# Side-chain replacements in a nanobody against a Kribbella DUF600 family protein

The target is a DUF600 family protein from Kribbella, and the sequence used may represent a single domain of it. The site is largely helical, combining an aspartate-rich face with neighbouring hydrophobic residues and loops. The binder is a 118-residue nanobody (VHH). All structures and outcomes here are computed: each verdict rests on how a predicted interface scores, with no experimental measurement.

Target sequence: MSIPDQASLETIGLAMVKGVPEGWAKAVLTVSAVAATMETQLAVEMLDGSVEAGLSIDVEAQMACDDLRDAMYEEGKGTWYNAVFSVTPGDGIEAEFDYDNPPFDGGGTPDLLEDDQRAYPRDAVHLPSWHPSRSE

Starting nanobody: QVQLQESGGGLVQAGGSLRLSCAASGYTSRILRMGWYRQAPGKEREFVAAILSSGKTYYADSVKGRFTISRDNAKNTVYLQMNSLKPEDTAVYYCAARLIRSTGSYYWGQGTQVTVSS

The two are predicted to dock like this:
């Protein structure tokens, strides 16, 4: 059973709102990963309607995202390629995990994708049609 | 399992340099990430630097630009080159390794003392 680790979610959530000015309405962290490669982008929506995009989270939180991806590995099913974390004041962290769409909007190289299949193997039935390890 | 052995600590004057080594043995082919943490007296252990199996590196803000982590895959050894050392860098430095599919567990070395005098 692939269940997100509570400590990792708390680390990620705290990092997403660290240093955020008063008047914030929502923080959204998008994560894309394959093998040992990960990209993160943070956006903060303010109550006045402005958005600060393209922000980074600290390195310990980036490693927490990587640790979460590893911990969510399920034998034969692999782990997720993309995730979205959301925090609003008072509601804690929410997470959505995407196992089926390519990482980096399709910018992952075949070598990286094949390395990921070696590290987090998927059975053929769980391997997306676009994946280079798929043998048809 | 993985065993980690640190070396290279010592006493150095402010502005000086040291190079730490961490040799890994055991099931090293499953190492996802190796890195360094440090703990000063009376403080919590803090992250210093890490290198992933892909070669990607991470650094704490307090050491970025002064410390460089590197890896010798043939020897299963990571190095931490510490330049422009400050008294604030005084700590026990621990090597850490995270294995693939280890459910978040880290393996730790015994630690090596780094003392930076002014």
């Amino acid at each position: 059973m692939s269940i997100p680790d509570q400590a990792s979610l708390e680390t990620i959530g705290l990092a997403m709102v660290k240093g955020v000015p008063e008047g914030w309405a929502k923080a959204v962290l998008t994560v894309s990963a394959v093998a040992a490669t990960m990209e993160t982008q943070l956006a903060v929506e303010m109550l006045d309607g402005s958005v600060e995009a393209g922000l980074s989270i600290d390195v310990e939180a980036q490693m927490a995202c990587d640790d979460l991806r590893d911990a969510m590995y399920e034998e034969g099913k692999g782990t997720w390629y993309n995730a979205v974390f959301s925090v609003t004041p008072g509601d804690g962290i929410e997470a959505e995990f995407d196992y089926d769409n390519p990482p980096f909007d399709g910018g992952g190289t075949p070598d990286l994708l094949e390395d990921d299949q070696r590290a987090y193997p998927r059975d053929a039935v769980h391997l997306p049609s676009w994946h280079p390890s798929r043998s048809e | 399992q993985v065993q980690l052995q640190e070396s290279g600590g010592g006493l150095v004057q402010a502005g000086g340099s040291l190079r730490l080594s961490c040799a890994a043995s055991g099931y090293t082919s499953r190492i996802l990430r190796m890195g360094w943490y440090r703990q000063a007296p009376g403080k919590e252990r803090e992250f210093v630097a890490a290198i992933l199996s892909s070669g990607k590196t991470y650094y704490a803000d307090s050491v970025k630009g002064r410390f460089t982590i590197s890896r010798d895959n043939a020897k299963n050894t990571v190095y931490l080159q510490m330049n422009s050392l400050k008294p604030e860098d005084t700590a026990v430095y621990y090597c850490a390794a995270r294995l693939i599919r280890s459910t978040g567990s880290y393996y730790w070395g015994q630690g090596t003392q780094v003392t930076v005098s002014s």

Numbering runs sequentially along each chain and follows no antibody scheme. Each step makes replacements in the current lead, the best nanobody so far, and is compared with it.

At the start, framework Phe47 and CDR2 Tyr58 of the binder rest against target Val59 and Met63. Binder Arg33 pairs with target Asp66 and Asp67, and binder Arg98 with target Asp67 and Asp70. CDR3 also reaches target Tyr73, Ala119 and Tyr120.

## CDR1, CDR3 and the acidic face

Step 1, Leu32Phe in CDR1, is predicted to improve binding greatly. Leucine only grazes target Ala36 and Tyr120, whereas phenylalanine lies against target Ala36 and Asp66, suggesting that the larger ring fills space left open before. The backbone of binder Thr103 and Gly104 also gains hydrogen bonds to target Asp70. This variant becomes the current lead.

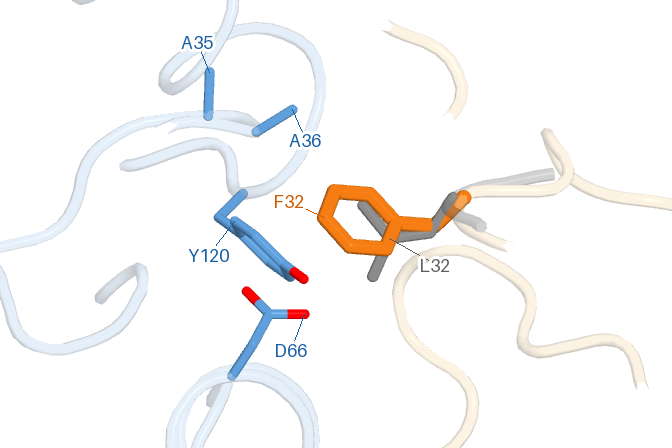
Leu32Phe near target Ala35, Ala36, Asp66 and Tyr120, with the old side chain in gray, the new one in orange and target residues in blue. Throughout, dashed lines are the polar contacts of just the one model drawn; only those that persist from model to model count as bonds in the text.

Step 2, Lys56Met/Arg98Tyr/Ser102His, ranks far lower. CDR2 position 56 is peripheral with either side chain. In CDR3, Tyr98 hydrogen-bonds to target Asp70 but cannot reproduce the arginine's salt bridges to target Asp66, Asp67 and Asp70. His102 gives up the serine's hydrogen bonds to that same Asp70, and the backbone bonds from binder residues 103 and 104 disappear too. These losses plausibly explain the result, although no single replacement can be blamed.

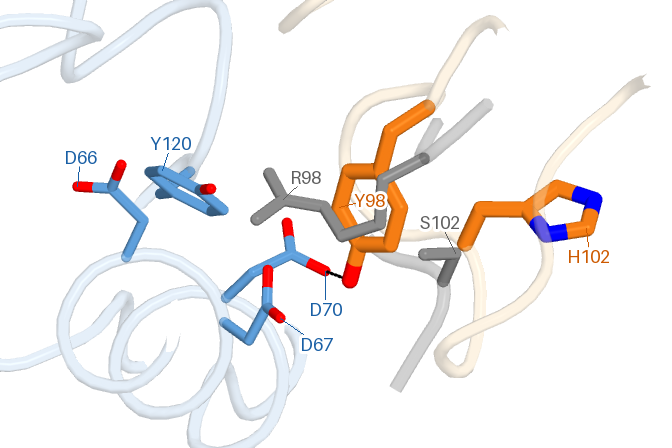
Arg98Tyr and Ser102His with target Asp66, Asp67, Asp70 and Tyr120.

In step 3, Phe32Arg is predicted to be damaging. Arginine keeps the contact with target Ala36, hydrogen-bonds to the backbone of target Ala35 and forms a salt bridge with target Asp66. However, it no longer packs against that aspartate, and its charge lies near target Arg69, which may offset the gains. Phe32 stays.

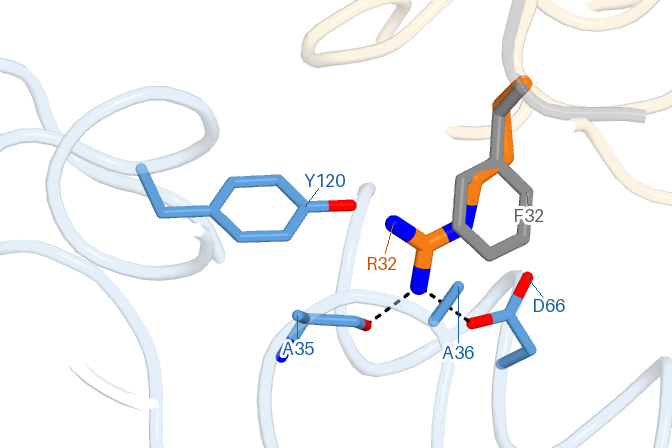
Phe32Arg beside target Ala35, Ala36, Asp66 and Tyr120.

Step 4, Arg101Trp in CDR3, is far inferior by the score. The arginine lies against target Tyr73 and Tyr120 and hydrogen-bonds to the backbone of target Ala119, while its own backbone engages target Asp70. With tryptophan, the nanobody cannot be placed reliably. A rigid, bulky ring probably cannot match the reach and polar tip of arginine.

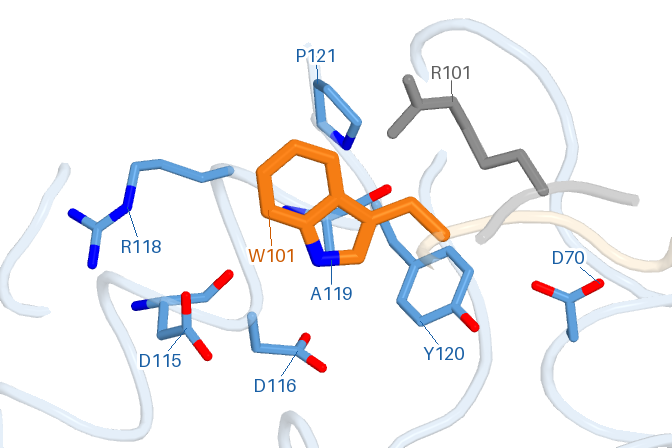
Arg101Trp laid onto the earlier design's pose, with target residues including Asp70, Arg118, Ala119 and Tyr120.

Arg98Asn, in step 5, is predicted to impair binding. The short, neutral asparagine makes no stable contact where arginine bridged the target's aspartates, and binder Phe32 loses its packing. New contacts between binder Ser54 and target Ala36 evidently do not compensate.

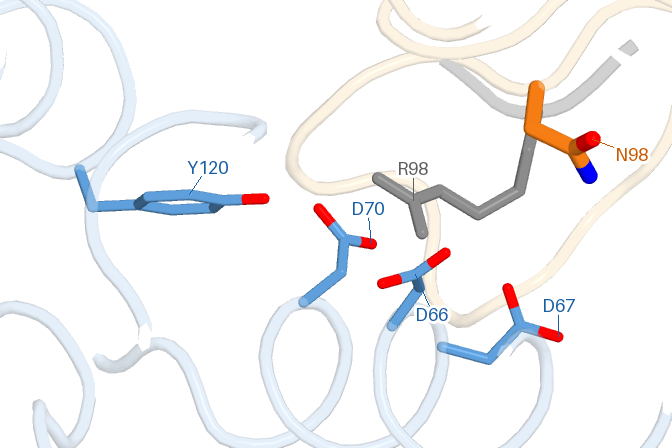
Arg98Asn facing target Asp66, Asp67, Asp70 and Tyr120.

Step 6, Arg30Pro/Arg101Leu/Ser102Tyr, ranks much lower. Beforehand, CDR1 Arg30 only skirts target Asp115 and Ala119, while binder Arg101 and Ser102 both bond to target Asp70. The variant has no dependable modelled position. Losing Arg101 is a plausible cause given step 4, but the other replacements may contribute.

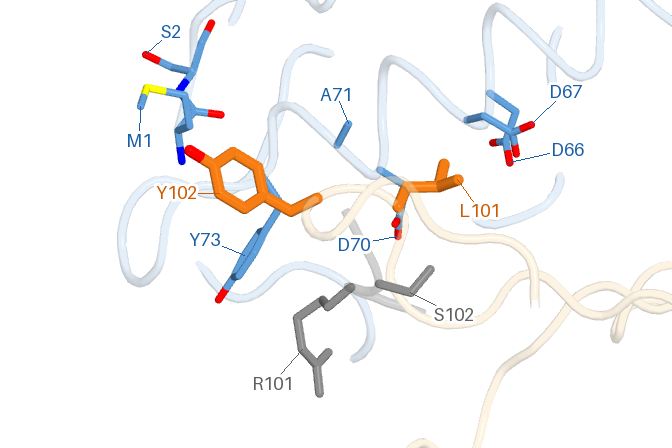
Arg101Leu and Ser102Tyr laid onto the earlier design's pose, with target residues including Asp66, Asp67, Asp70, Ala71 and Tyr73.

## CDR2 and the region around target Ala36

Step 7, Ser54Asn in CDR2, is predicted to be advantageous. Serine scarcely reaches target Ala36, whereas asparagine rests against it and hydrogen-bonds to its backbone. The slightly longer polar side chain appears to suit this loop. Asn54 joins Phe32 in the current lead.

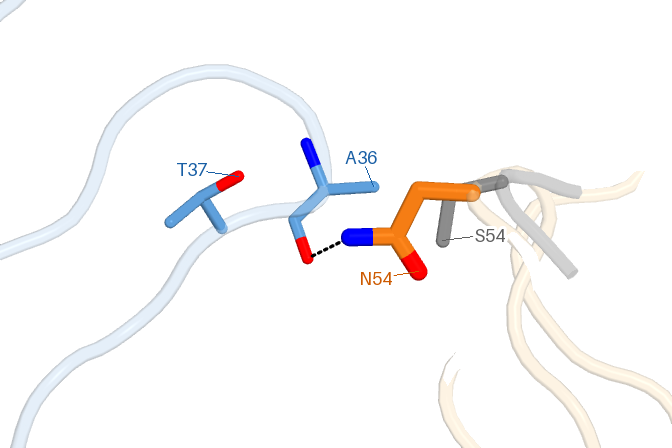
Ser54Asn next to target Ala36 and Thr37.

In step 8, Leu52Ser/Tyr58Phe/Arg101Gly is predicted to impair binding severely. Ser52 gains a hydrogen bond to target Asp66, and Phe58 extends the tyrosine's packing to target Gln62 and Asp66. Gly101, however, loses the arginine's contacts with target Tyr73, Ala119 and Tyr120. The nanobody shifts, and its Phe32 and Asn54 no longer pack against target Ala36. Position 101 is again suspect, though not isolated.

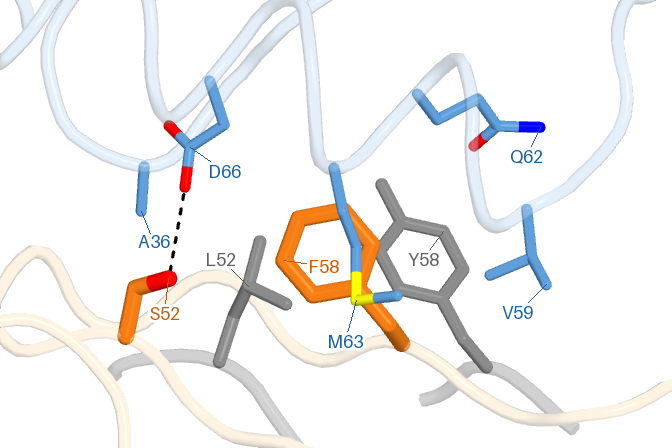
Tyr58Phe and Leu52Ser with target Ala36, Val59, Gln62, Met63 and Asp66.

Step 9 makes Phe32Arg with Asn54 now present, and it is predicted to be tolerated. Arginine again contacts target Ala35 and Ala36, this time without the salt bridge to target Asp66 or the close approach to target Arg69. Binder Arg101 adds a hydrogen bond to the backbone of target Arg118. The effect of this replacement thus seems to depend on its surroundings. With no gain, Phe32 is retained.

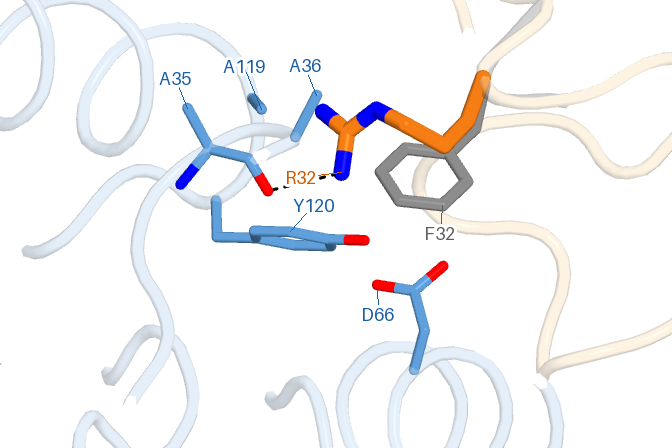
Phe32Arg with target Ala35, Ala36, Asp66, Ala119 and Tyr120.

Step 10, Leu52Tyr/Thr103Asn/Tyr106His, is superior by the score. Leu52 hardly meets the target, but Tyr52 both packs against and hydrogen-bonds to target Asp66, which loses its salt bridge with binder Arg33. Asn103 preserves the backbone bond to target Asp70, while His106 largely gives up the tyrosine's hold on target Asp67. Binder Tyr58 trades packing on target Met63 for a hydrogen bond to target Gln62. The gain belongs to the combination, and all three replacements enter the current lead.

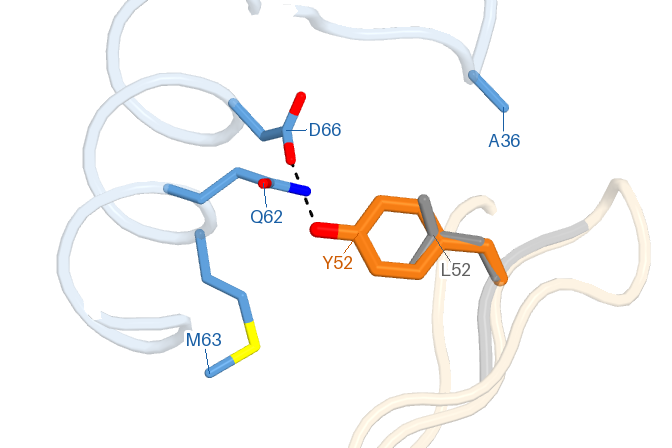
Leu52Tyr with target Ala36, Gln62, Met63 and Asp66.

## The CDR3 loop at target Asp70

Gly104Asn, in step 11, is predicted to be strongly damaging. Glycine bonds to target Asp70 through its backbone, whereas asparagine only brushes that region. The neighbouring backbone bond from binder Asn103 is also lost, and added salt bridges to target Asp66 do not rescue the variant.

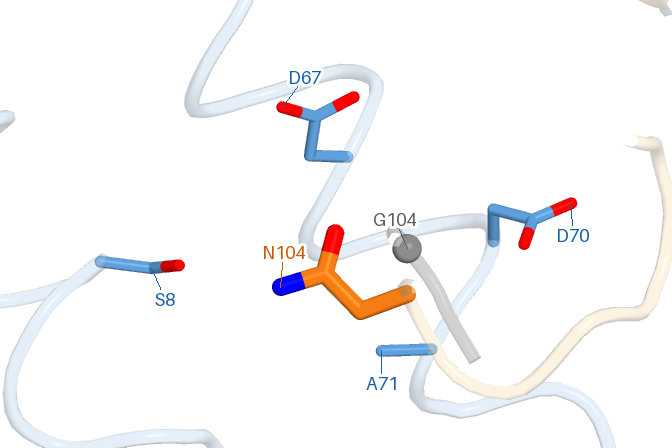
Gly104Asn near target Ser8, Asp67, Asp70 and Ala71.

Step 12, Gly104Ile, also ranks far lower. Isoleucine has no lasting contact with the target, and the nanobody moves, breaking hydrogen bonds from its Tyr52 to target Asp66 and its Asn54 to target Ala36. Since both polar and hydrophobic side chains fare badly, the loop probably needs glycine's small size or conformational freedom.

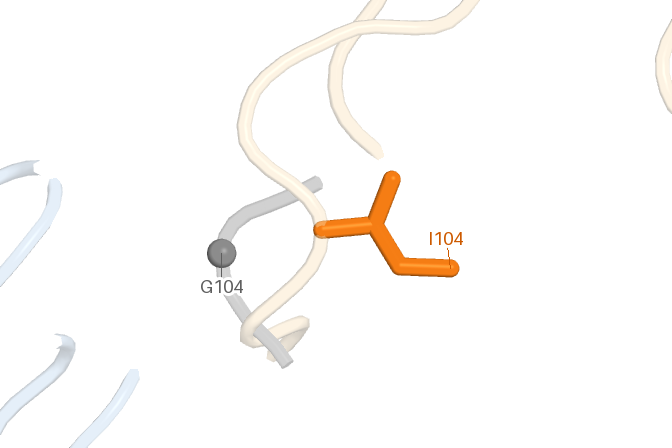
Gly104Ile, with the old binder laid onto the new pose and no target residue close enough to be drawn.

In step 13, Ser102Arg leaves predicted binding about unchanged. The backbone hydrogen bond to target Asp70 persists, and binder His106 gains one to target Asp67. Size alone therefore seems unlikely to explain how position 102 behaved in steps 2 and 6. The current lead keeps serine.

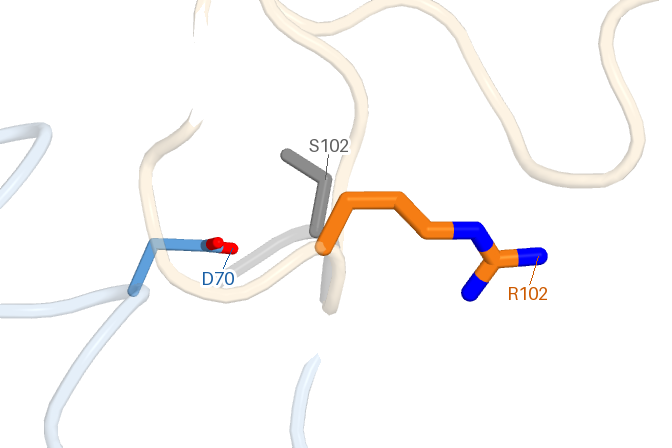
Ser102Arg beside target Asp70.

Step 14, Asn103Arg, is likewise predicted to be tolerated and is not carried forward. Like threonine and asparagine before it, arginine engages target Asp70 through its backbone, and its charge yields no salt bridge. The main chain appears to do the work here.

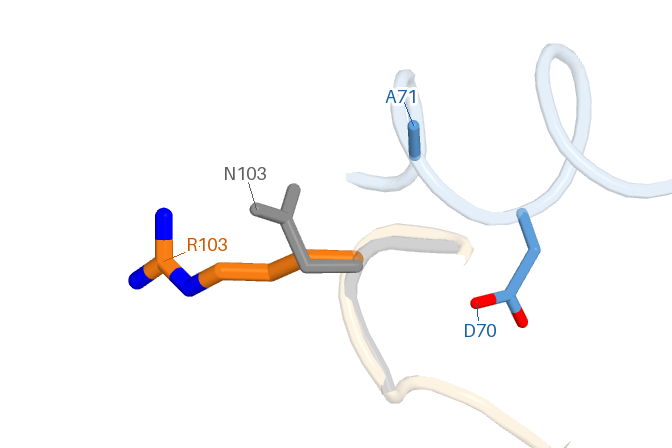
Asn103Arg beside target Asp70 and Ala71.

## Side chains along the acidic helix

Step 15, Arg33Leu/Asn54Leu/Arg98Gly, is far inferior by the score. It removes the groups through which binder Arg33 pairs with target Asp67, binder Asn54 bonds to target Ala36, and binder Arg98 pairs with target Asp67 and Asp70. No credible placement emerges. Lost charge complementarity is a likely factor, but the individual effects cannot be separated.

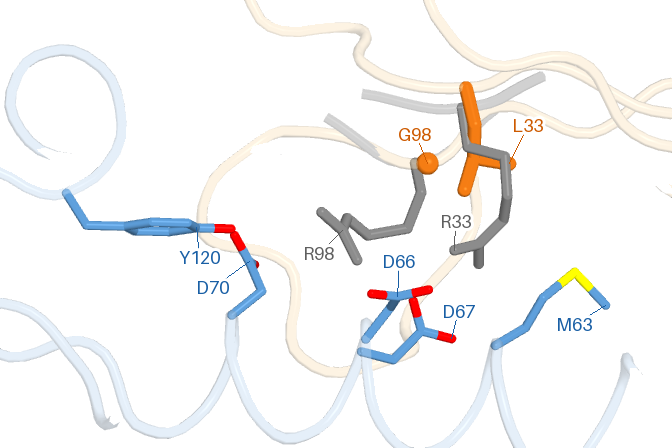
Arg33Leu and Arg98Gly laid onto the earlier design's pose, with target Met63, Asp66, Asp67, Asp70 and Tyr120.

Step 16, Arg98Tyr alone, is predicted to impair binding greatly. Salt bridges to target Asp67 and Asp70 give way to a glancing contact with the former, and binder Phe32 stops packing against target Asp66. Together with step 5, this suggests that neither polarity nor bulk substitutes for a long, positively charged side chain.

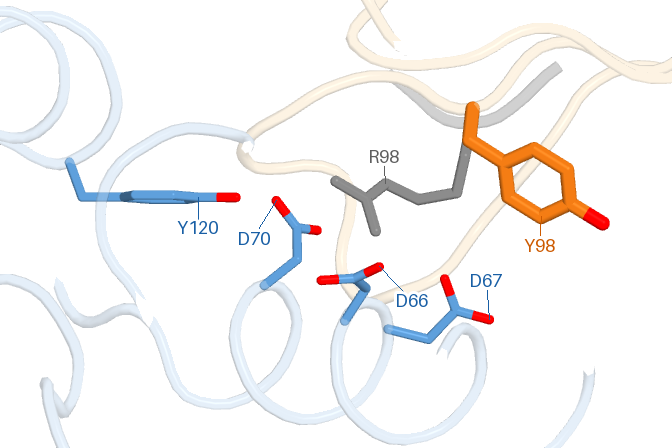
Arg98Tyr facing target Asp66, Asp67, Asp70 and Tyr120.

Tyr52Ser, in step 17, ranks lower. Serine makes no consistent contact in place of the tyrosine's packing and hydrogen bond at target Asp66, and binder Tyr58 loses its bond to target Gln62. Binder Arg33 and Arg98 regain salt bridges to that aspartate, apparently without making up the loss. This supports a contribution from Tyr52, which stays.

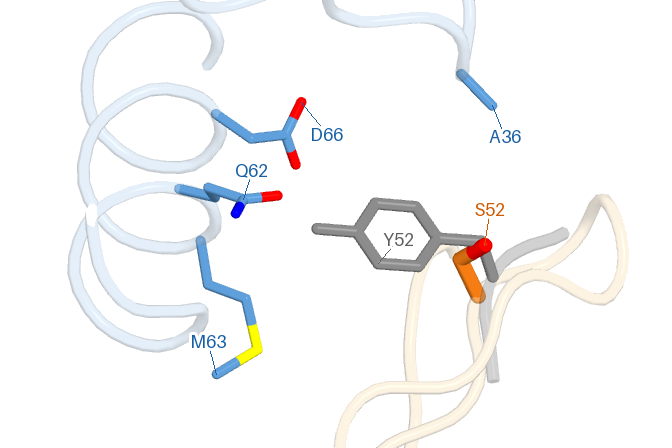
Tyr52Ser with target Ala36, Gln62, Met63 and Asp66.

## The interface as a whole

The best design is the lead from step 10, Leu32Phe/Leu52Tyr/Ser54Asn/Thr103Asn/Tyr106His. It ranks far higher than the start, and its interface is predicted with confidence.

Final nanobody: QVQLQESGGGLVQAGGSLRLSCAASGYTSRIFRMGWYRQAPGKEREFVAAIYSNGKTYYADSVKGRFTISRDNAKNTVYLQMNSLKPEDTAVYYCAARLIRSNGSHYWGQGTQVTVSS

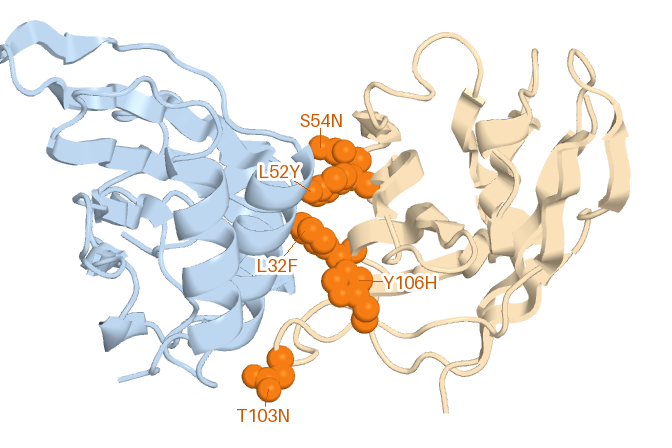
The final complex, with the target in pale blue, the binder in pale orange and side chains that differ from the start as orange spheres.

The predictions favor a binder that meets target Asp67 and Asp70 with arginine at position 98 and reaches target Tyr73, Ala119 and Tyr120 with arginine at 101. The binder's backbone from 101 to 104 should stay hydrogen-bonded to target Asp70, with glycine at 104, while positions 102 and 103 accept arginine without benefit. Around target Ala36 and Asp66, the preferred binder residues are phenylalanine at 32, tyrosine at 52 and asparagine at 54. Binder Arg33, Phe47, Tyr58 and Ile100 complete the core of the modelled interface, although none is varied alone.

The predictions disfavor neutral residues at 98, tryptophan at 101, side chains at 104 and shrinking 52 to serine. Despite the acidic surface, they give no reward for extra arginines at 32, 102 or 103, so positive charge is best kept where it already has well-placed partners.